Binder design notes: a nanobody against the DNA-binding protein Ner

The chemical problem here is a mixed surface. The target is Ner, a bacterial DNA-binding protein, and the site offers a greasy patch of small and medium side chains, ringed by charged groups and by exposed backbone where a loop meets the helices. A binder has to fill the greasy part closely while giving each charge and each backbone polar group a suitable partner. The starting point is a nanobody, a single antibody domain that reaches its target mainly through three loops, CDR1 to CDR3. All structures and binding outcomes in these notes are computed predictions; none has been measured.

Target, Ner: MNGNEVINHVDWHRIDIVAAIHKAGFTMRELSTAAGLAPDTLKNALHRHYPKGERIIADVLGTMPEHIWPSRYSYKRRM
Starting nanobody: EVQLVESGGGVVQPGGSLRLSCVASRINFSISVMAWYRQTPGNQRDWLATINRLGDTKYADSVKGRFTVSRDNAKNTVYLQMNSLRPEDTALYYCRDALLQYWGQGTLVTVSS

Backbone model:
Amino acid sequence: MNGNEVINHVDWHRIDIVAAIHKAGFTMRELSTAAGLAPDTLKNALHRHYPKGERIIADVLGTMPEHIWPSRYSYKRRM
Amino acid sequence: EVQLVESGGGVVQPGGSLRLSCVASRINFSISVMAWYRQTPGNQRDWLATINRLGDTKYADSVKGRFTVSRDNAKNTVYLQMNSLRPEDTALYYCRDALLQYWGQGTLVTVSS
Repeated sequence: MNGNEVINHVDWHRIDIVAAIHKAGFTMRELSTAAGLAPDTLKNALHRHYPKGERIIADVLGTMPEHIWPSRYSYKRRM
Repeated sequence: EVQLVESGGGVVQPGGSLRLSCVASRINFSISVMAWYRQTPGNQRDWLATINRLGDTKYADSVKGRFTVSRDNAKNTVYLQMNSLRPEDTALYYCRDALLQYWGQGTLVTVSS
């Protein structure tokens, strides 16, 4: 299969984010507690804009929050 | 409590190489996700590379092929090997613990002829 051109203006699906975290060696709850948060806190980033949690997830996955959630950060492009 | 201590910065000519080290203390290093960033005056810190607990690595496009991140869990140390250095690589280089969101103090790299 050829390499793919990525259309990157769509947020990752929640399932894909969780899968990437699992591939990095964590469950969501484990990552939350390892980051010093309550077990159910980090998952809030999957459902709503939560900059601290978004930064933790993006840093763990080796990317930027705006690459995972373009819709939450898209206004930066008009500048 | 948590301490991240970078070292290995210095002055080097264009085309040269440096190896940076970051020694971590008071963290569970075996599960850590470690990253390198750099910052020039007046700018945000730019992400460069990440290494996860499994040894998988990712790189920013600007450094891919020139920089290599690695870890030595026995020494609680993460490394950044920087090759083919350019004047635009001049910056303060920071180690970061992605889980706990801590920064090191930074080590200065100057690339000039």

Residues are numbered sequentially along each chain, so nanobody positions may differ from standard antibody numbering. In the starting model, CDR3 does much of the work. Binder L99 packs against target F26, L31 and A34, L100 against A35, and A98 against D59 and V60. Binder R96 forms a salt bridge with target D59, and Q101 hydrogen-bonds to the same residue while packing on I56. From CDR1, V33 touches F26 and V60. From CDR2, R53 hydrogen-bonds to the backbone of G25, packs on G25 and F26, and pairs with E30, while K58 hydrogen-bonds to the backbone of L61. Framework residues Y37 and W47 add a hydrogen bond to D59 and packing on G62. Each design below is compared with the reference, meaning the best design so far.

The first design is R53Y, in CDR2. From what the model says, R53Y likely diminishes binding, and by a large margin, so the starting nanobody remains the reference. R53 holds the G25 backbone, F26 and E30 together, whereas the model cannot settle where Y53 sits. A likely reason is that tyrosine brings no positive charge to set against E30.

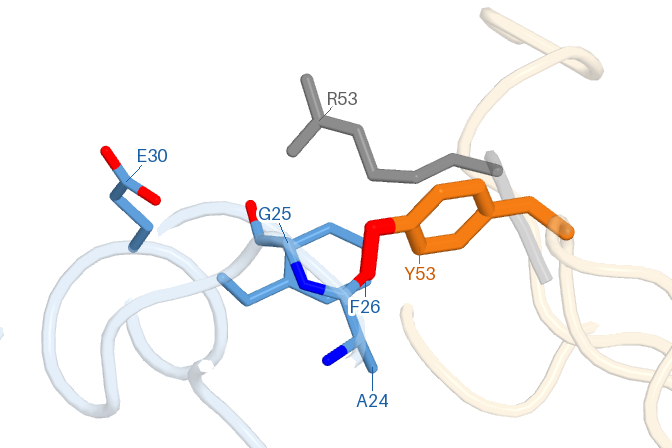
Close-up of R53Y with the old side chain in gray, the new one in orange and target residues A24, G25, F26 and E30 in blue. Here and below, any dashes link polar atoms that lie close in one sampled model; a bond that most other predictions lack is treated as absent in the text.

The next design makes a different replacement at the same position, R53N. When R53N is introduced into the reference, predicted binding to the target declines, and the reference is kept. Asparagine is polar, but it is much shorter than arginine and uncharged. That probably costs it the reach and charge that R53 uses at G25 and E30; the model gives N53 no dependable placement.

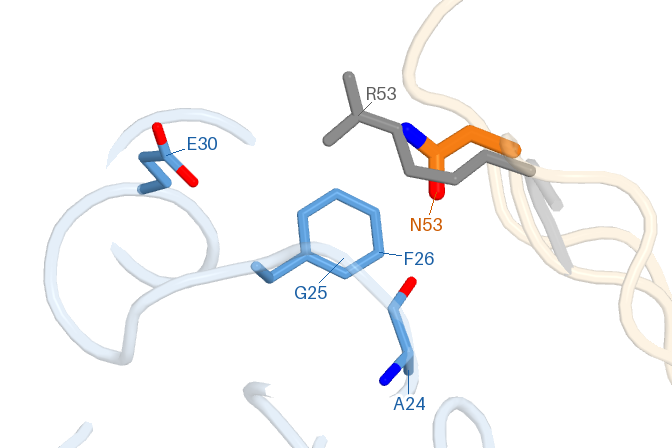
Close-up of R53N, with target residues A24, G25, F26 and E30.

Attention moves to CDR3 with R96K, which swaps one positive side chain for another. Against the target, the R96K variant performs better than the reference in the model, and it becomes the new reference. K96 keeps the salt bridge with target D59, although it also lies near the like-charged R55, and binder L99 loses its contact with L31. The listed contacts therefore do not explain the gain.

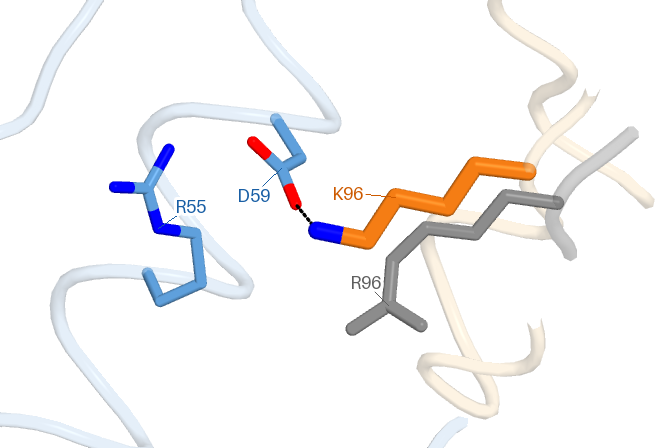
Close-up of R96K, with target residues R55 and D59.

Back in CDR2, the design is R53F. From what the model says, R53F likely diminishes binding severely, and the reference stands. R53 hydrogen-bonds to the G25 backbone and packs on G25 and F26. F53 has no reliably modelled position, and its side chain can neither hydrogen-bond nor carry charge, which may be why a neighboring aromatic residue on the target is not enough to hold it.

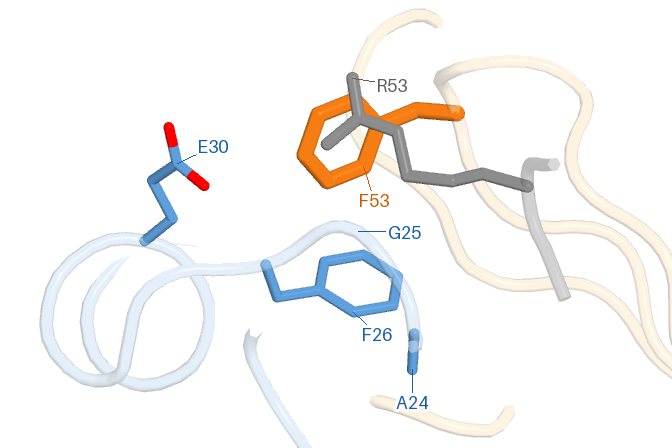
Close-up of R53F, with target residues A24, G25, F26 and E30.

The design Q101H tests the end of CDR3. When Q101H is introduced into the reference, predicted binding falls sharply, so Q101 is retained. In the reference, Q101 packs on R55 and I56 and hydrogen-bonds to D59. The model finds no trustworthy arrangement for H101. Histidine is also polar, but its rigid ring probably replaces the flexible glutamine poorly in this spot.

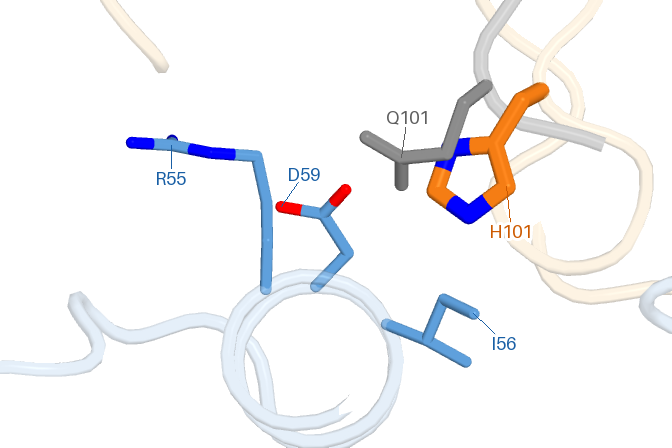
Close-up of Q101H, with target residues R55, I56 and D59.

L54K puts a long, charged side chain in CDR2 where a greasy one had been. Against the target, the L54K variant performs on par with the reference by prediction, and it is not carried forward. L54 packs on target A24 and G25; K54 instead hydrogen-bonds to the backbone of K23. The new polar contact plausibly makes up for the lost packing.

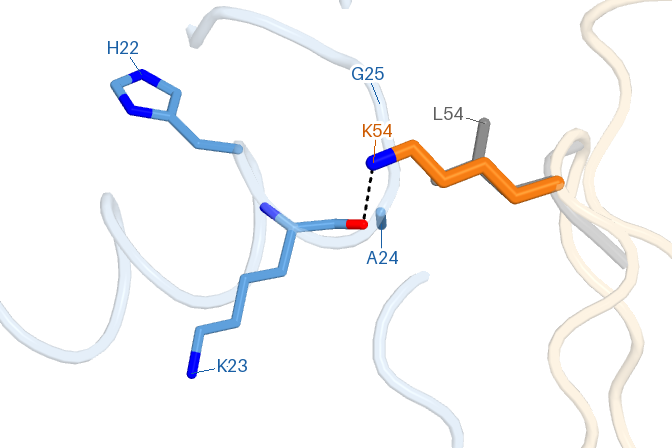
Close-up of L54K, with target residues H22, K23, A24 and G25.

The design R53K keeps the positive charge at position 53 but changes the group that carries it. From what the model says, R53K likely enhances binding, and it becomes the new reference. K53 keeps both the hydrogen bond to the G25 backbone and the packing on G25 and F26. With the same contacts before and after, the model shows what is preserved but not where the improvement comes from.

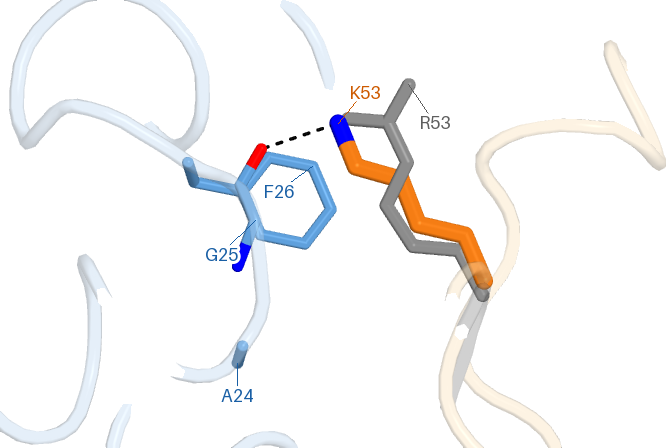
Close-up of R53K, with target residues A24, G25 and F26.

L54V trims the neighboring side chain. When L54V is introduced into the reference, predicted binding to the target declines, and L54 stays. The leucine packs on A24 and G25, while V54 keeps no lasting contact with the target. Valine is just as greasy but shorter, so it probably fails to reach the surface.

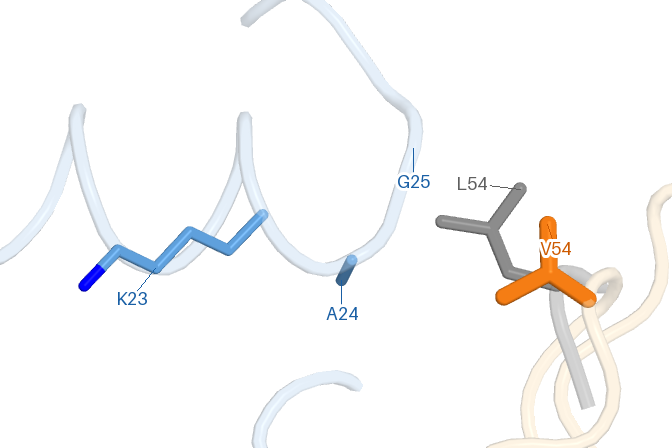
Close-up of L54V, with target residues K23, A24 and G25.

K96R returns arginine to position 96, now alongside K53. Against the target, the K96R variant performs worse than the reference in the model, and K96 is kept. Both side chains form the salt bridge with D59 and both sit near the positive charge of R55, so the contacts do not separate them. The preference for lysine does, however, hold with either residue at position 53.

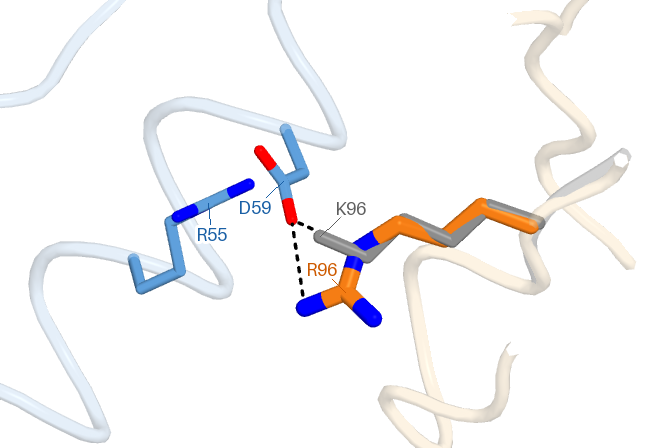
Close-up of K96R, with target residues R55 and D59.

N52S changes a CDR2 residue at the fringe of the interface. From what the model says, N52S likely diminishes binding, leaving the reference unchanged. N52 only grazes A24, and the smaller S52 makes no stable contact at all. So slight a loss of contact is a thin explanation, and the cause remains uncertain.

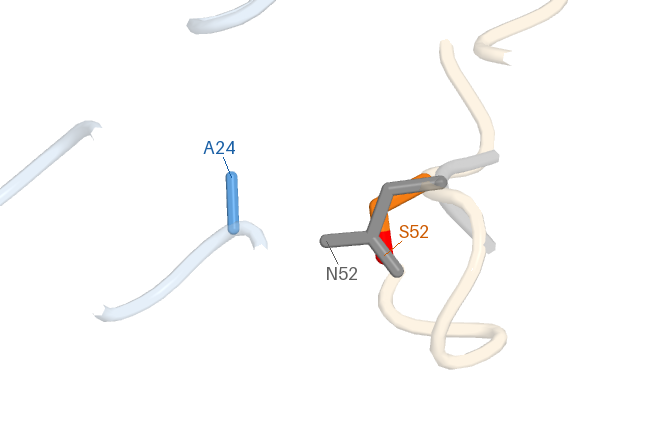
Close-up of N52S, with target residue A24.

L54I keeps the size and greasiness of leucine but moves the branch closer to the backbone. When L54I is introduced into the reference, predicted binding declines, and L54 is retained. The packing on A24 and G25 disappears, leaving I54 with a glancing touch on K23. The difference in shape is the likely cause, since the two side chains have the same number of atoms.

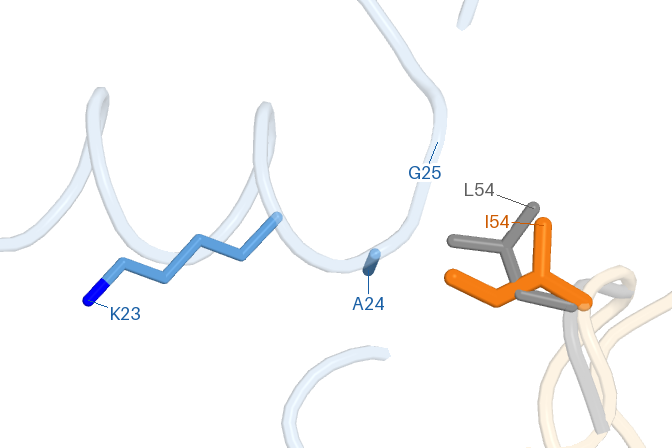
Close-up of L54I, with target residues K23, A24 and G25.

The same exchange of shape is made in CDR3 with L99I. Against the target, the L99I variant performs better than the reference by prediction, and it becomes the new reference. L99 packs on F26 and A34; I99 keeps both and adds L31 and A35. Isoleucine's shape seems to suit this greasy pocket better, giving broader contact without added bulk.

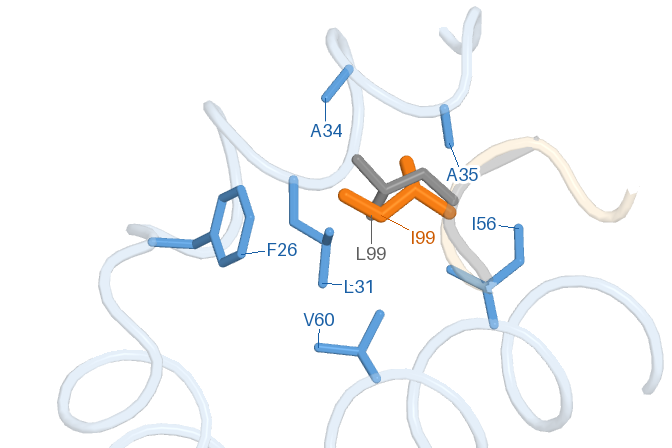
Close-up of L99I, with target residues F26, L31, A34, A35, I56 and V60.

I99T then places a smaller, partly polar side chain in that pocket. From what the model says, I99T likely diminishes binding by a wide margin, and I99 stays. Of its four packing partners, only A34 remains, and binder A98 also loses V60. L54 gains a contact with G25, which evidently does not compensate. Threonine probably fills too little of the pocket and puts a hydroxyl group among greasy neighbors.

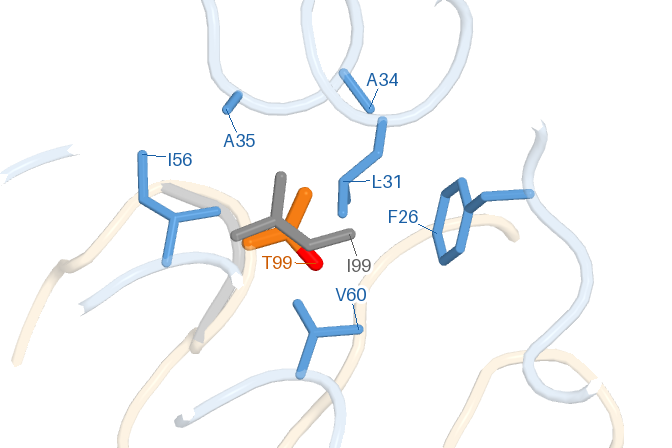
Close-up of I99T, with target residues F26, L31, A34, A35, I56 and V60.

N52K returns to the CDR2 fringe with a longer, charged side chain. When N52K is introduced into the reference, predicted binding to the target declines, and N52 remains. K52 does gain packing, on A24 and L61, but L54 loses its own contact with A24. The longer side chain may be crowding its neighbor, so the added contact comes at a price.

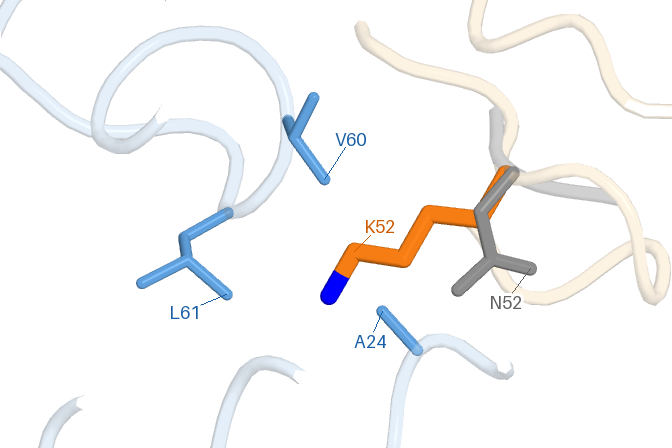
Close-up of N52K, with target residues A24, V60 and L61.

V33F enlarges the greasy residue in CDR1. Against the target, the V33F variant performs far worse than the reference in the model, so V33 is kept. V33 packs on F26 and V60, but F33 holds only V60. L54 lets go of A24 and A98 of V60, while N52 gains a hydrogen bond to the A24 backbone. The ring is probably too large for this space and disturbs the packing around it.

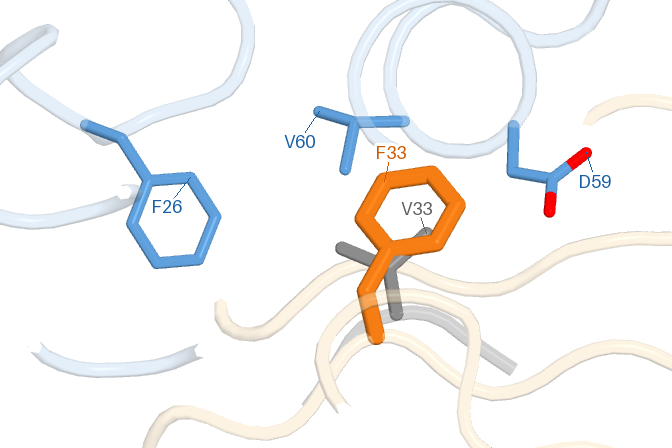
Close-up of V33F, with target residues F26, D59 and V60.

K53L removes the charge at position 53 while keeping a greasy side chain. From what the model says, K53L likely diminishes binding, and K53 stays in the reference. L53 still packs on G25 and F26, but the hydrogen bond to the G25 backbone is gone, and L54 loses A24. Leucine's side chain cannot hydrogen-bond, so packing alone appears insufficient here.

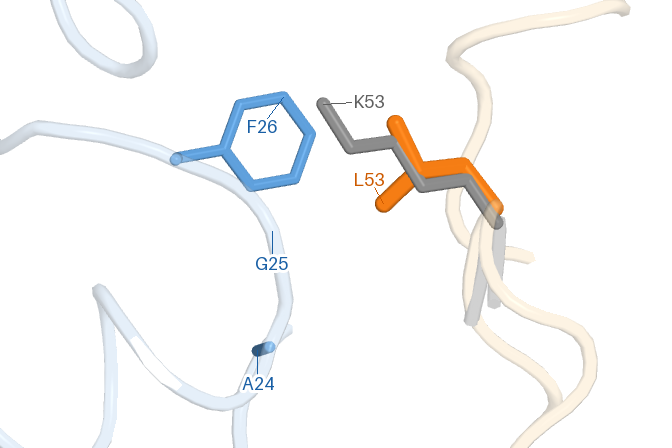
Close-up of K53L, with target residues A24, G25 and F26.

Q101E gives the end of CDR3 a negative charge at nearly constant size. When Q101E is introduced into the reference, predicted binding drops steeply, and Q101 is kept. The hydrogen bond to D59 and the packing on I56 are lost. E101 packs on R55 but lies near D59, and A98 loses V60. Repulsion between the two negative charges is the likely problem.

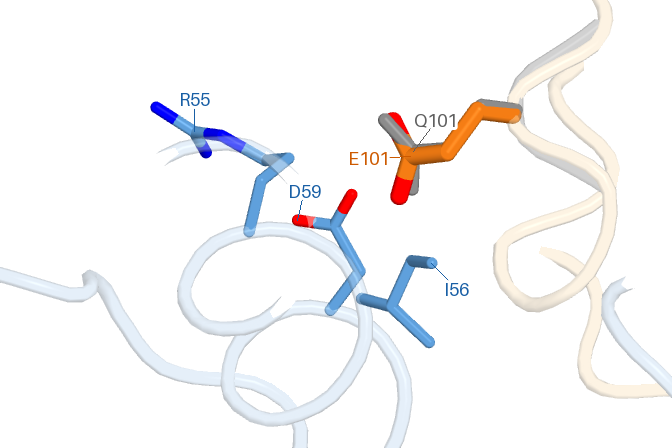
Close-up of Q101E, with target residues R55, I56 and D59.

The best design overall is therefore the starting nanobody carrying R53K+R96K+L99I, and it is predicted to bind far better than the start.

Final nanobody: EVQLVESGGGVVQPGGSLRLSCVASRINFSISVMAWYRQTPGNQRDWLATINKLGDTKYADSVKGRFTVSRDNAKNTVYLQMNSLRPEDTALYYCKDAILQYWGQGTLVTVSS

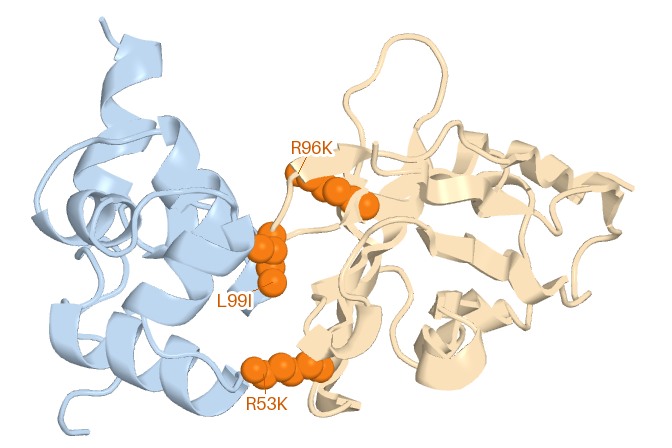
The whole final complex, with the target in pale blue, the binder in pale orange and the side chains that differ from the start as orange spheres.

Taken together, the predictions favor a binder that fills the greasy patch with snug, medium-sized side chains and meets the polar rim with matched partners. Position 99 carries the center and wants isoleucine: leucine is good but weaker, and threonine is poor. Position 33 favors valine over bulky phenylalanine. At position 53, a long, positive side chain that can reach the G25 backbone does best, lysine ahead of arginine; asparagine, leucine and especially the aromatic residues fall behind. Position 96 favors lysine over arginine beside D59, for reasons the contacts leave open. Position 101 wants the neutral, flexible glutamine, since both histidine and glutamate cost a great deal. Position 54 accepts leucine or lysine but not the branched valine or isoleucine, and N52 is best left alone, even though its own contact is slight. The main things to avoid are a negative charge near D59, oversized rings near F26 and V60, and new contacts that displace a neighbor's packing.